The surface we are looking at belongs to ISCU from Sauria, a scaffold protein for the assembly of iron-sulfur clusters. The binder covered a patch of beta strands with exposed hydrophobic side chains and a rim of lysines, along with neighbouring cysteine-bearing loops and short stretches of helix. Every structure and every effect on binding that I describe was predicted by computation, and none was measured.

Here is the target: MAALRASGVRAAVLLRPGLARPPPAAGYHEKVVDHYENPRNVGSLDKKAKNVGTGLVGAPACGDVMKLQVEVDENGKIIDARFKTFGCGSAIASSSLATEWVKGKTVDEALKIKNTDIAKELCLPPVKLHCSMLAEDAIKAALADYKLKQGPNPAGPEKSTASM

And here is the starting design, an 87-residue minibinder with three helices: MSSEEFREKMKEHLEKDEKLASKVMKAWKNGTPSEIYEAEEELFDAMDEVFDFIKKEFPNDPEKYKEVRRDYYDALEEIKMKLLAQQ

The predicted pose of the binder on its target:
Amino acid sequence: MAALRASGVRAAVLLRPGLARPPPAAGYHEKVVDHYENPRNVGSLDKKAKNVGTGLVGAPACGDVMKLQVEVDENGKIIDARFKTFGCGSAIASSSLATEWVKGKTVDEALKIKNTDIAKELCLPPVKLHCSMLAEDAIKAALADYKLKQGPNPAGPEKSTASM
Amino acid sequence: MSSEEFREKMKEHLEKDEKLASKVMKAWKNGTPSEIYEAEEELFDAMDEVFDFIKKEFPNDPEKYKEVRRDYYDALEEIKMKLLAQQ
Repeated sequence: MAALRASGVRAAVLLRPGLARPPPAAGYHEKVVDHYENPRNVGSLDKKAKNVGTGLVGAPACGDVMKLQVEVDENGKIIDARFKTFGCGSAIASSSLATEWVKGKTVDEALKIKNTDIAKELCLPPVKLHCSMLAEDAIKAALADYKLKQGPNPAGPEKSTASM
Repeated sequence: MSSEEFREKMKEHLEKDEKLASKVMKAWKNGTPSEIYEAEEELFDAMDEVFDFIKKEFPNDPEKYKEVRRDYYDALEEIKMKLLAQQ
């Protein structure tokens, strides 16, 4: 019985407002803590818009899920990016950073962002490198979705063949 | 609302989140790509409802909103770890 109660500690904190807040997750670099506590670009874009690409990716081994969306203008430049993450602090920080980095880039430039760049910037320890890999996967999925929506690109209106 | 009412509503939200996260994990094992996508979307939609609920409760207190949002993220991670341990 005592062991079962330990698994719900975080829910118990929400049920007891005013308890001392535990410090940010121990061992995280200050940049991870910053992105975890002040995530950039949280939210969503209209996935049905032709100029919006959506990446929705999961990592079954660790249980993390990421959604990353980009809005691309008529010149191929990413003018907005949004994310949501179900995952640990490193996963939230990786997707938050990813949205910051893709904004202002062209689609081709954003495709060059690698998990190793994200991991280096956030100083992720080896056991957390998969979080940066998932963020790269989310970027690639969002840009692939955008490209698919463009169809006979860039000459005219695009029809999306993907419905999800 | 009172602190007790808030805690009860958060408990209801977290119970829904746990069911939807479990659905995602089952879809990863046995689902089609469409079922996986739908389960993941449902989870994020439920999380949006919680973010909106928290924001409405603390509309003029951004630091309190951030504090409760962090507690919510921590509770979601605990749910995730619980479900992974059950596999």

The binder's first helix brought Trp28 against the target's turn from Gly58 to Val65. Its second helix lay across the strands, over the target's Leu56, Val65 and Phe86, and its third ran from the region of the target's Tyr36 to the loops bearing Cys62 and Cys88. A script chose the edits, all of them in the binder. Each trial was built on and compared with the best design so far, which I will call the baseline.

## Trial 1: Arg7Val

Arg7Val, in the first helix, was predicted to be neutral. Arginine had rested against the target's Leu15, and valine did the same. A leucine offers only a hydrocarbon surface, so a small hydrophobic side chain apparently served as well as the stem of arginine. The starting design remained the baseline.

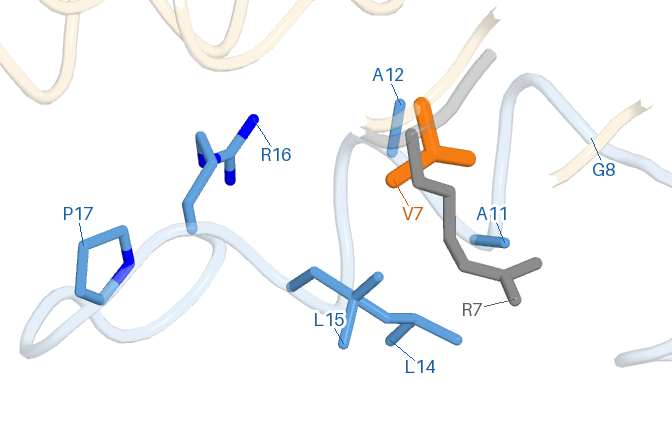
Arg7Val is shown near the target's Leu14, Leu15 and Arg16, with the old side chain in gray, the new one in orange and target residues in blue. Each close-up shows one of several predicted models, with close polar atoms joined by dashes; the text follows the consensus of the predictions, so the two can differ.

## Trial 2: Phe44Arg

With Phe44Arg, in the second helix, the modelled interface deteriorated sharply. Phenylalanine had lain in the middle of the strand patch, touching the target's Leu56, Val65 to Lys67, and Lys84 to Phe86. Arginine found no lasting partner, and the binder settled in a different orientation. A positive charge probably suited neither the hydrophobic floor of this patch nor the lysines beside it. The edit was dropped.

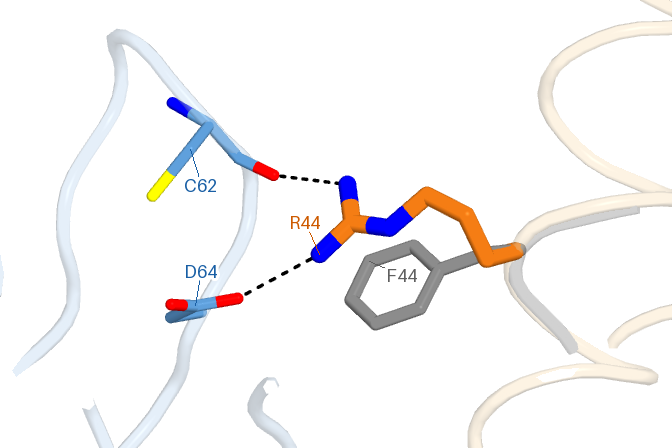
Phe44Arg is shown with the target's Cys62 and Asp64, the old binder being laid onto the new pose.

## Trial 3: Phe44Tyr

Phe44Tyr was predicted to be strongly deleterious, and it was discarded. Tyrosine adds only a hydroxyl to the ring that had covered the target's Leu56, Val65 and Phe86, yet the binder could no longer be placed reliably. With no trustworthy contacts to inspect, I can only infer that the site had little room for an extra polar group.

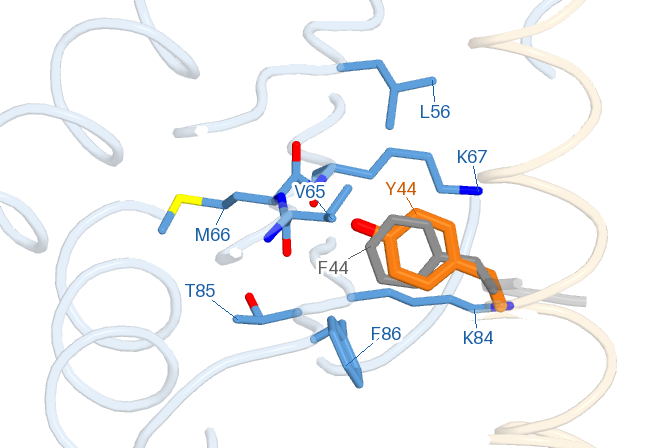
Phe44Tyr is shown with the target's Leu56, Val65, Lys67, Lys84 and Phe86.

## Trial 4: Glu77Trp+Lys80Tyr

For Glu77Trp+Lys80Tyr, both in the third helix, the predicted effect was strongly negative. Glu77 had hydrogen-bonded to the backbone of the target's Cys88, though it sat near the like-charged Asp64. Tryptophan touched Cys88 and Gly89 but lacked that bond. Tyr80 kept the lysine's hydrogen bond to the backbone of the target's Cys62, while replacing its salt bridge to Asp64 with a hydrogen bond.

Further away, the binder gained contacts with the target's Val42, but its Phe44 lost touch with Phe86 and its Lys66 stopped bonding to Asn38. Two bulky rings may have disturbed the seating of the helices, although neither can be blamed alone. The baseline stood.

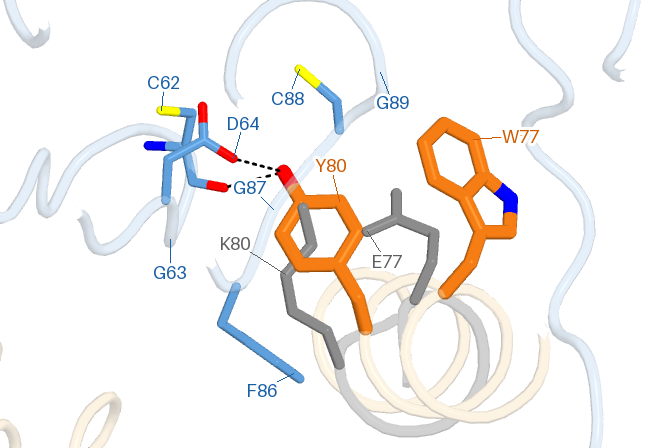
Glu77Trp+Lys80Tyr is shown with the target's Cys62, Asp64, Phe86, Cys88 and Gly89.

## Trial 5: Glu40Ala+Phe44Lys

The modelled interface deteriorated badly with Glu40Ala+Phe44Lys, so neither edit was kept. These residues, a turn apart on the second helix, had both covered the target's Leu56 and Val65, and without them the prediction gave no dependable arrangement of the complex. Alanine removed some of that cover, and lysine brought a positive charge, as arginine had in trial 2. Either could have contributed.

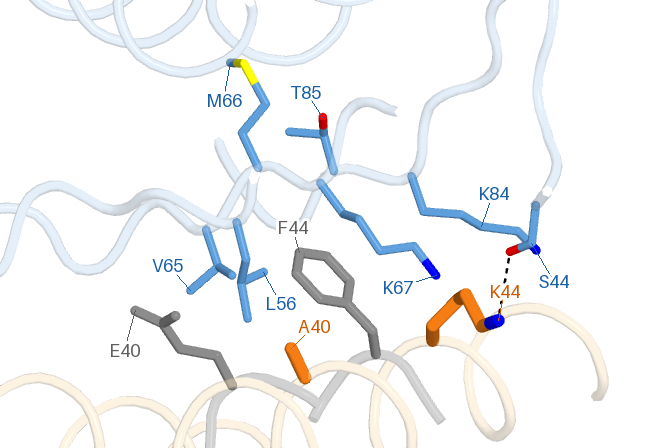
Glu40Ala+Phe44Lys is shown with the target's Leu56, Val65, Lys67 and Lys84.

## Trial 6: Arg70Glu

Arg70Glu, a charge reversal in the third helix, was predicted to be beneficial. Arginine had touched the target's Pro24 and Tyr36 and formed a salt bridge with Glu37, but it also lay close to the positive Arg21. Glutamate kept the Tyr36 contact and removed that repulsion, at the price of facing a like charge in Glu37. The outcome suggests that the target's Arg21 was the more important of the two charged neighbours. This design became the baseline.

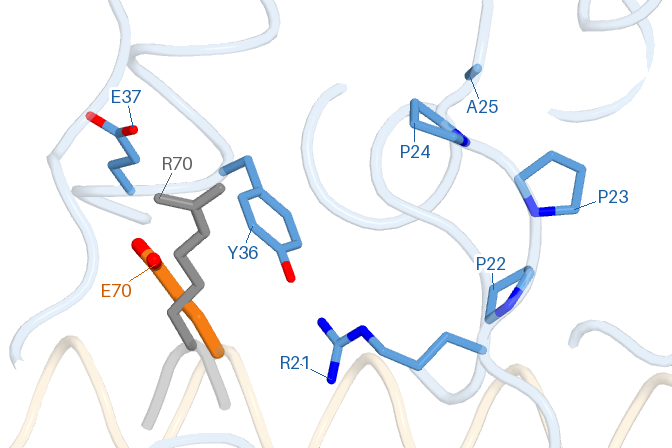
Arg70Glu is shown with the target's Arg21, Pro24, Tyr36 and Glu37.

## Trial 7: Tyr73Phe

Tyr73Phe, one turn further along, had a large negative predicted effect and was set aside. Both rings sat against the target's Tyr36 and Ile92. Elsewhere, the binder's Glu78 gained a salt bridge with the target's Arg16, and its Met10 lost contact with Leu14. The missing hydroxyl had shown no hydrogen bond to the target, so the contacts do not explain a loss this large.

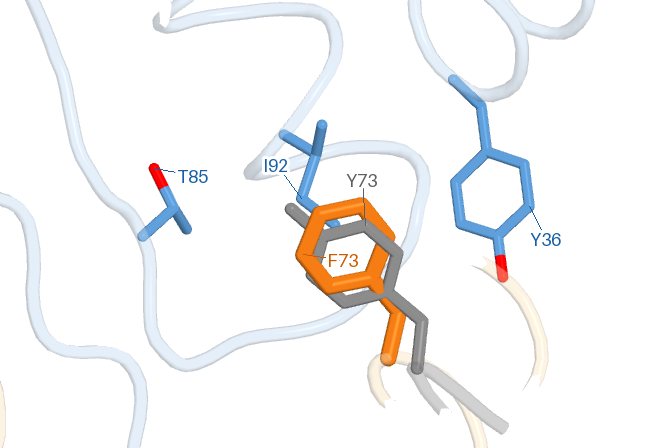
Tyr73Phe is shown with the target's Tyr36, Thr85 and Ile92.

## Trial 8: Glu18Asp+Ala75Ser

Glu18Asp+Ala75Ser, in the first and third helices, left the modelled interface about as good as before. Neither acid at position 18 engaged the target consistently. Ala75 had only grazed the target's Leu14, and serine made no lasting contact. The binder's Met10 and Asp71 also let go of Leu14, which suggests that this leucine contributed little. The baseline did not change.

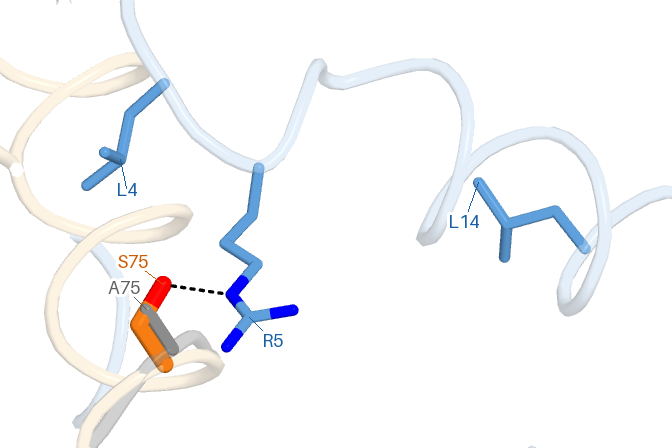
Ala75Ser is shown with the target's Leu4, Arg5 and Leu14.

## Trial 9: Ser3Glu

The predicted effect of Ser3Glu, at the start of the first helix, was negligible. Serine had no regular partner, whereas the longer glutamate reached the target's Leu14. The binder's Arg7 also picked up Leu14, while its Met10 moved to Leu15 and its Asp71 lost Leu14. This end of the target seemed to swap partners with no net gain, and the edit was not retained.

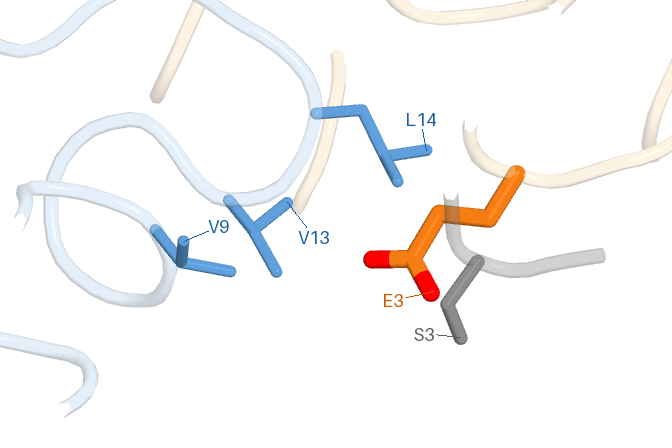
Ser3Glu is shown with the target's Val9, Val13 and Leu14.

## Trial 10: Lys80Ala

Lys80Ala, late in the third helix, was predicted to be highly deleterious. Lysine had stretched past the target's Phe86 and Gly63, bonding to the backbone of Cys62 and pairing with Asp64. Alanine retained only the Phe86 contact. The binder also shifted, and its Trp28 came away from the target's Gly58 and Ala59. I infer that the lysine helped hold the binder against this turn. It stayed in the baseline.

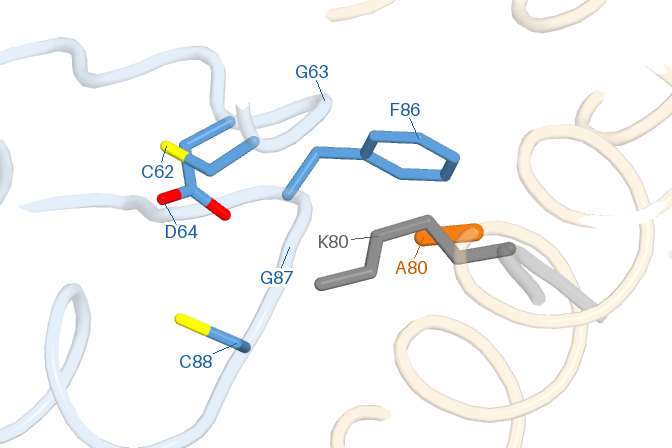
Lys80Ala is shown with the target's Cys62, Gly63, Asp64 and Phe86.

## Trial 11: Lys80Gln

Under Lys80Gln the modelled interface deteriorated, though less than with alanine. Glutamine still touched the target's Phe86 and hydrogen-bonded to Asp64 and to the backbone of Cys62 and Gly63, but it could not form a salt bridge. The binder's Leu84 also lost contact with Gly63. Length and hydrogen bonding therefore seemed to supply part of what lysine offered, with its charge probably adding more. This edit was rejected too.

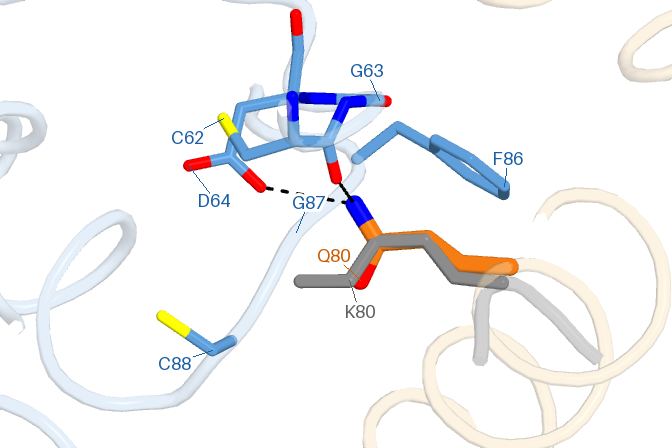
Lys80Gln is shown with the target's Cys62, Gly63, Asp64 and Phe86.

## Trial 12: Lys11Arg+Phe44Met

With Lys11Arg+Phe44Met the modelled interface improved, and both edits entered the baseline. Position 11, in the first helix, had no persistent contact with the target before or after. On the second helix, methionine covered less than phenylalanine had, keeping the target's Val65, Lys67 and Lys84. Nearby, the binder's Met47 gained a contact with Thr85, and its Asp48 a hydrogen bond to the target's Ser44.

A flexible, nonpolar side chain may have let the helix settle more closely, which would fit the poor results with charged residues and tyrosine here. Still, the two edits were never separated, so the credit belongs to the pair.

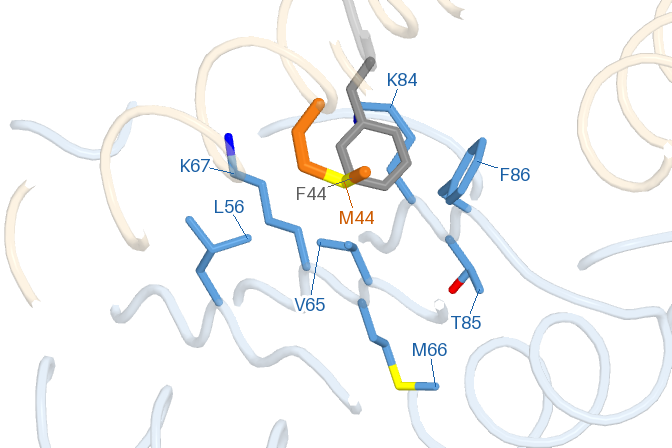
Phe44Met is shown with the target's Leu56, Val65, Lys67, Lys84 and Phe86.

## Trial 13: Glu40Met

Glu40Met, in the second helix, was predicted to be severely deleterious and was not adopted. Glutamate had lain against the target's Leu56 and Val65, so methionine might look like a natural match. Yet no credible placement of the binder emerged. The glutamate had shown no salt bridge or hydrogen bond to the target, and its contacts leave the result unexplained.

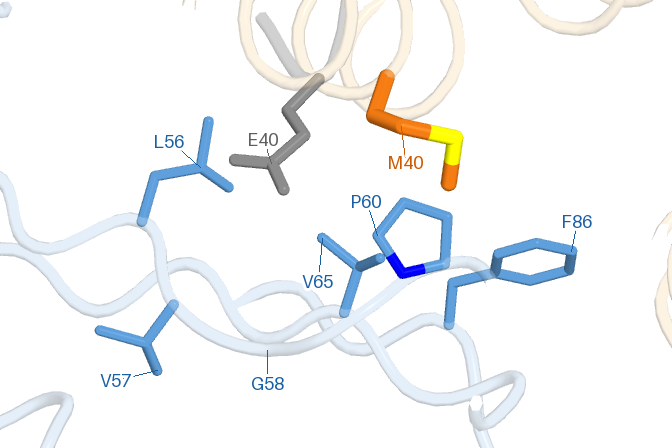
Glu40Met is shown with the target's Leu56, Gly58, Val65 and Phe86.

## Trial 14: Ala21Lys+Glu77Arg

The predicted effect of Ala21Lys+Glu77Arg, in the first and third helices, was heavily negative. The binder's Ala21 had rested on the target's Phe86, and its Glu77 on Cys88. After the edits, the binder's position was too uncertain to read contacts from. Lysine may have crowded the space over Phe86, or arginine may have fitted poorly at the loop, and this trial cannot tell them apart. The baseline was kept.

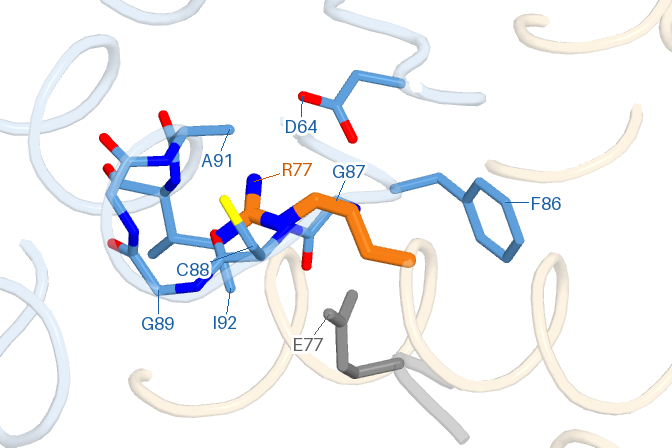
Glu77Arg is shown with the target's Asp64, Phe86, Gly87 and Cys88, the variant being laid onto the earlier design's pose.

## Trial 15: Met10Phe+Met44Tyr

Met10Phe+Met44Tyr made the modelled interface deteriorate steeply, and neither edit went forward. Met10, in the first helix, had merely brushed the target's Leu15, whereas Met44 had sat on Val65, Lys67 and Lys84. The variant had no well-defined binding arrangement. Tyrosine at position 44 had done the same by itself in trial 3, making it the likelier cause, though Phe10 cannot be cleared.

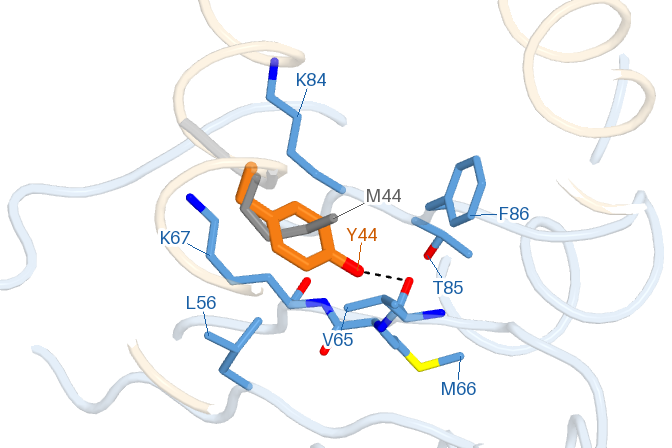
Met44Tyr is shown with the target's Val65, Lys67, Lys84 and Phe86.

## Trial 16: Leu76Met+Glu77Arg

Leu76Met+Glu77Arg, at adjacent positions in the third helix, was predicted to be very deleterious. Leu76 had touched the target's Phe86, and Glu77 its Cys88. The binder now adopted another orientation, in which methionine had no stable partner and arginine only skimmed the target's Ala59, Pro60, Cys62 and Val65. Arg77 was shared with trial 14, which casts suspicion on it, but it was never tried alone. Both edits were dropped.

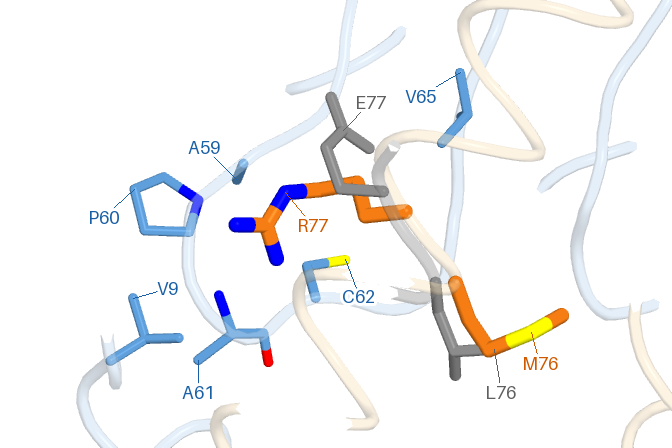
Leu76Met+Glu77Arg is shown with the target's Ala59, Pro60, Cys62 and Val65, the old binder being laid onto the new pose.

## What the predictions favored

The best design was the one from trial 12, carrying Lys11Arg+Phe44Met+Arg70Glu. Its interface was confidently predicted and improved on that of the starting design.

Here is its sequence: MSSEEFREKMREHLEKDEKLASKVMKAWKNGTPSEIYEAEEELMDAMDEVFDFIKKEFPNDPEKYKEVREDYYDALEEIKMKLLAQQ

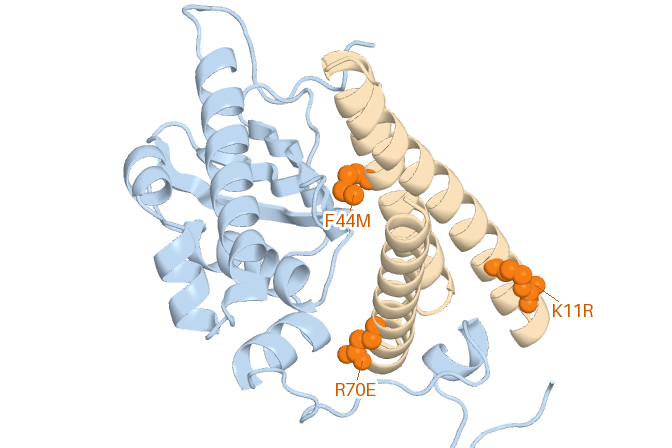
The whole final complex is shown with the target in pale blue, the binder in pale orange and the side chains that differ from the start as orange spheres.

So what did this target want? Over its strands, the predictions favored a nonpolar side chain at binder position 44, either methionine or phenylalanine, and disfavored tyrosine or a positive charge. Next to it they preferred Glu40 to methionine. The binder's Ala21, Leu43, Met47 and Leu76 surrounded the target's Phe86, and Trp28 covered the turn beside it, although none of these was tested alone.

Around that centre, the predictions favored specific charges. Binder position 80 did best with lysine, which reached both the target's Asp64 and the backbone of Cys62, and did worse when shortened or neutralized. Position 70 did better with glutamate than arginine, and in the final model it formed a salt bridge with the target's Arg21, as did the binder's Asp74. The binder's Glu41 and Asp48 likewise paired with the target's Lys47 and Lys84.

Finally, the predictions favored keeping the binder's Tyr73, hydroxyl included, against the target's Tyr36 and Ile92. They argued for caution with tryptophan or arginine at position 77, both seen only alongside other edits. Changes at binder positions 3, 7, 18 and 75, on the edge of the interface or outside it, made little predicted difference.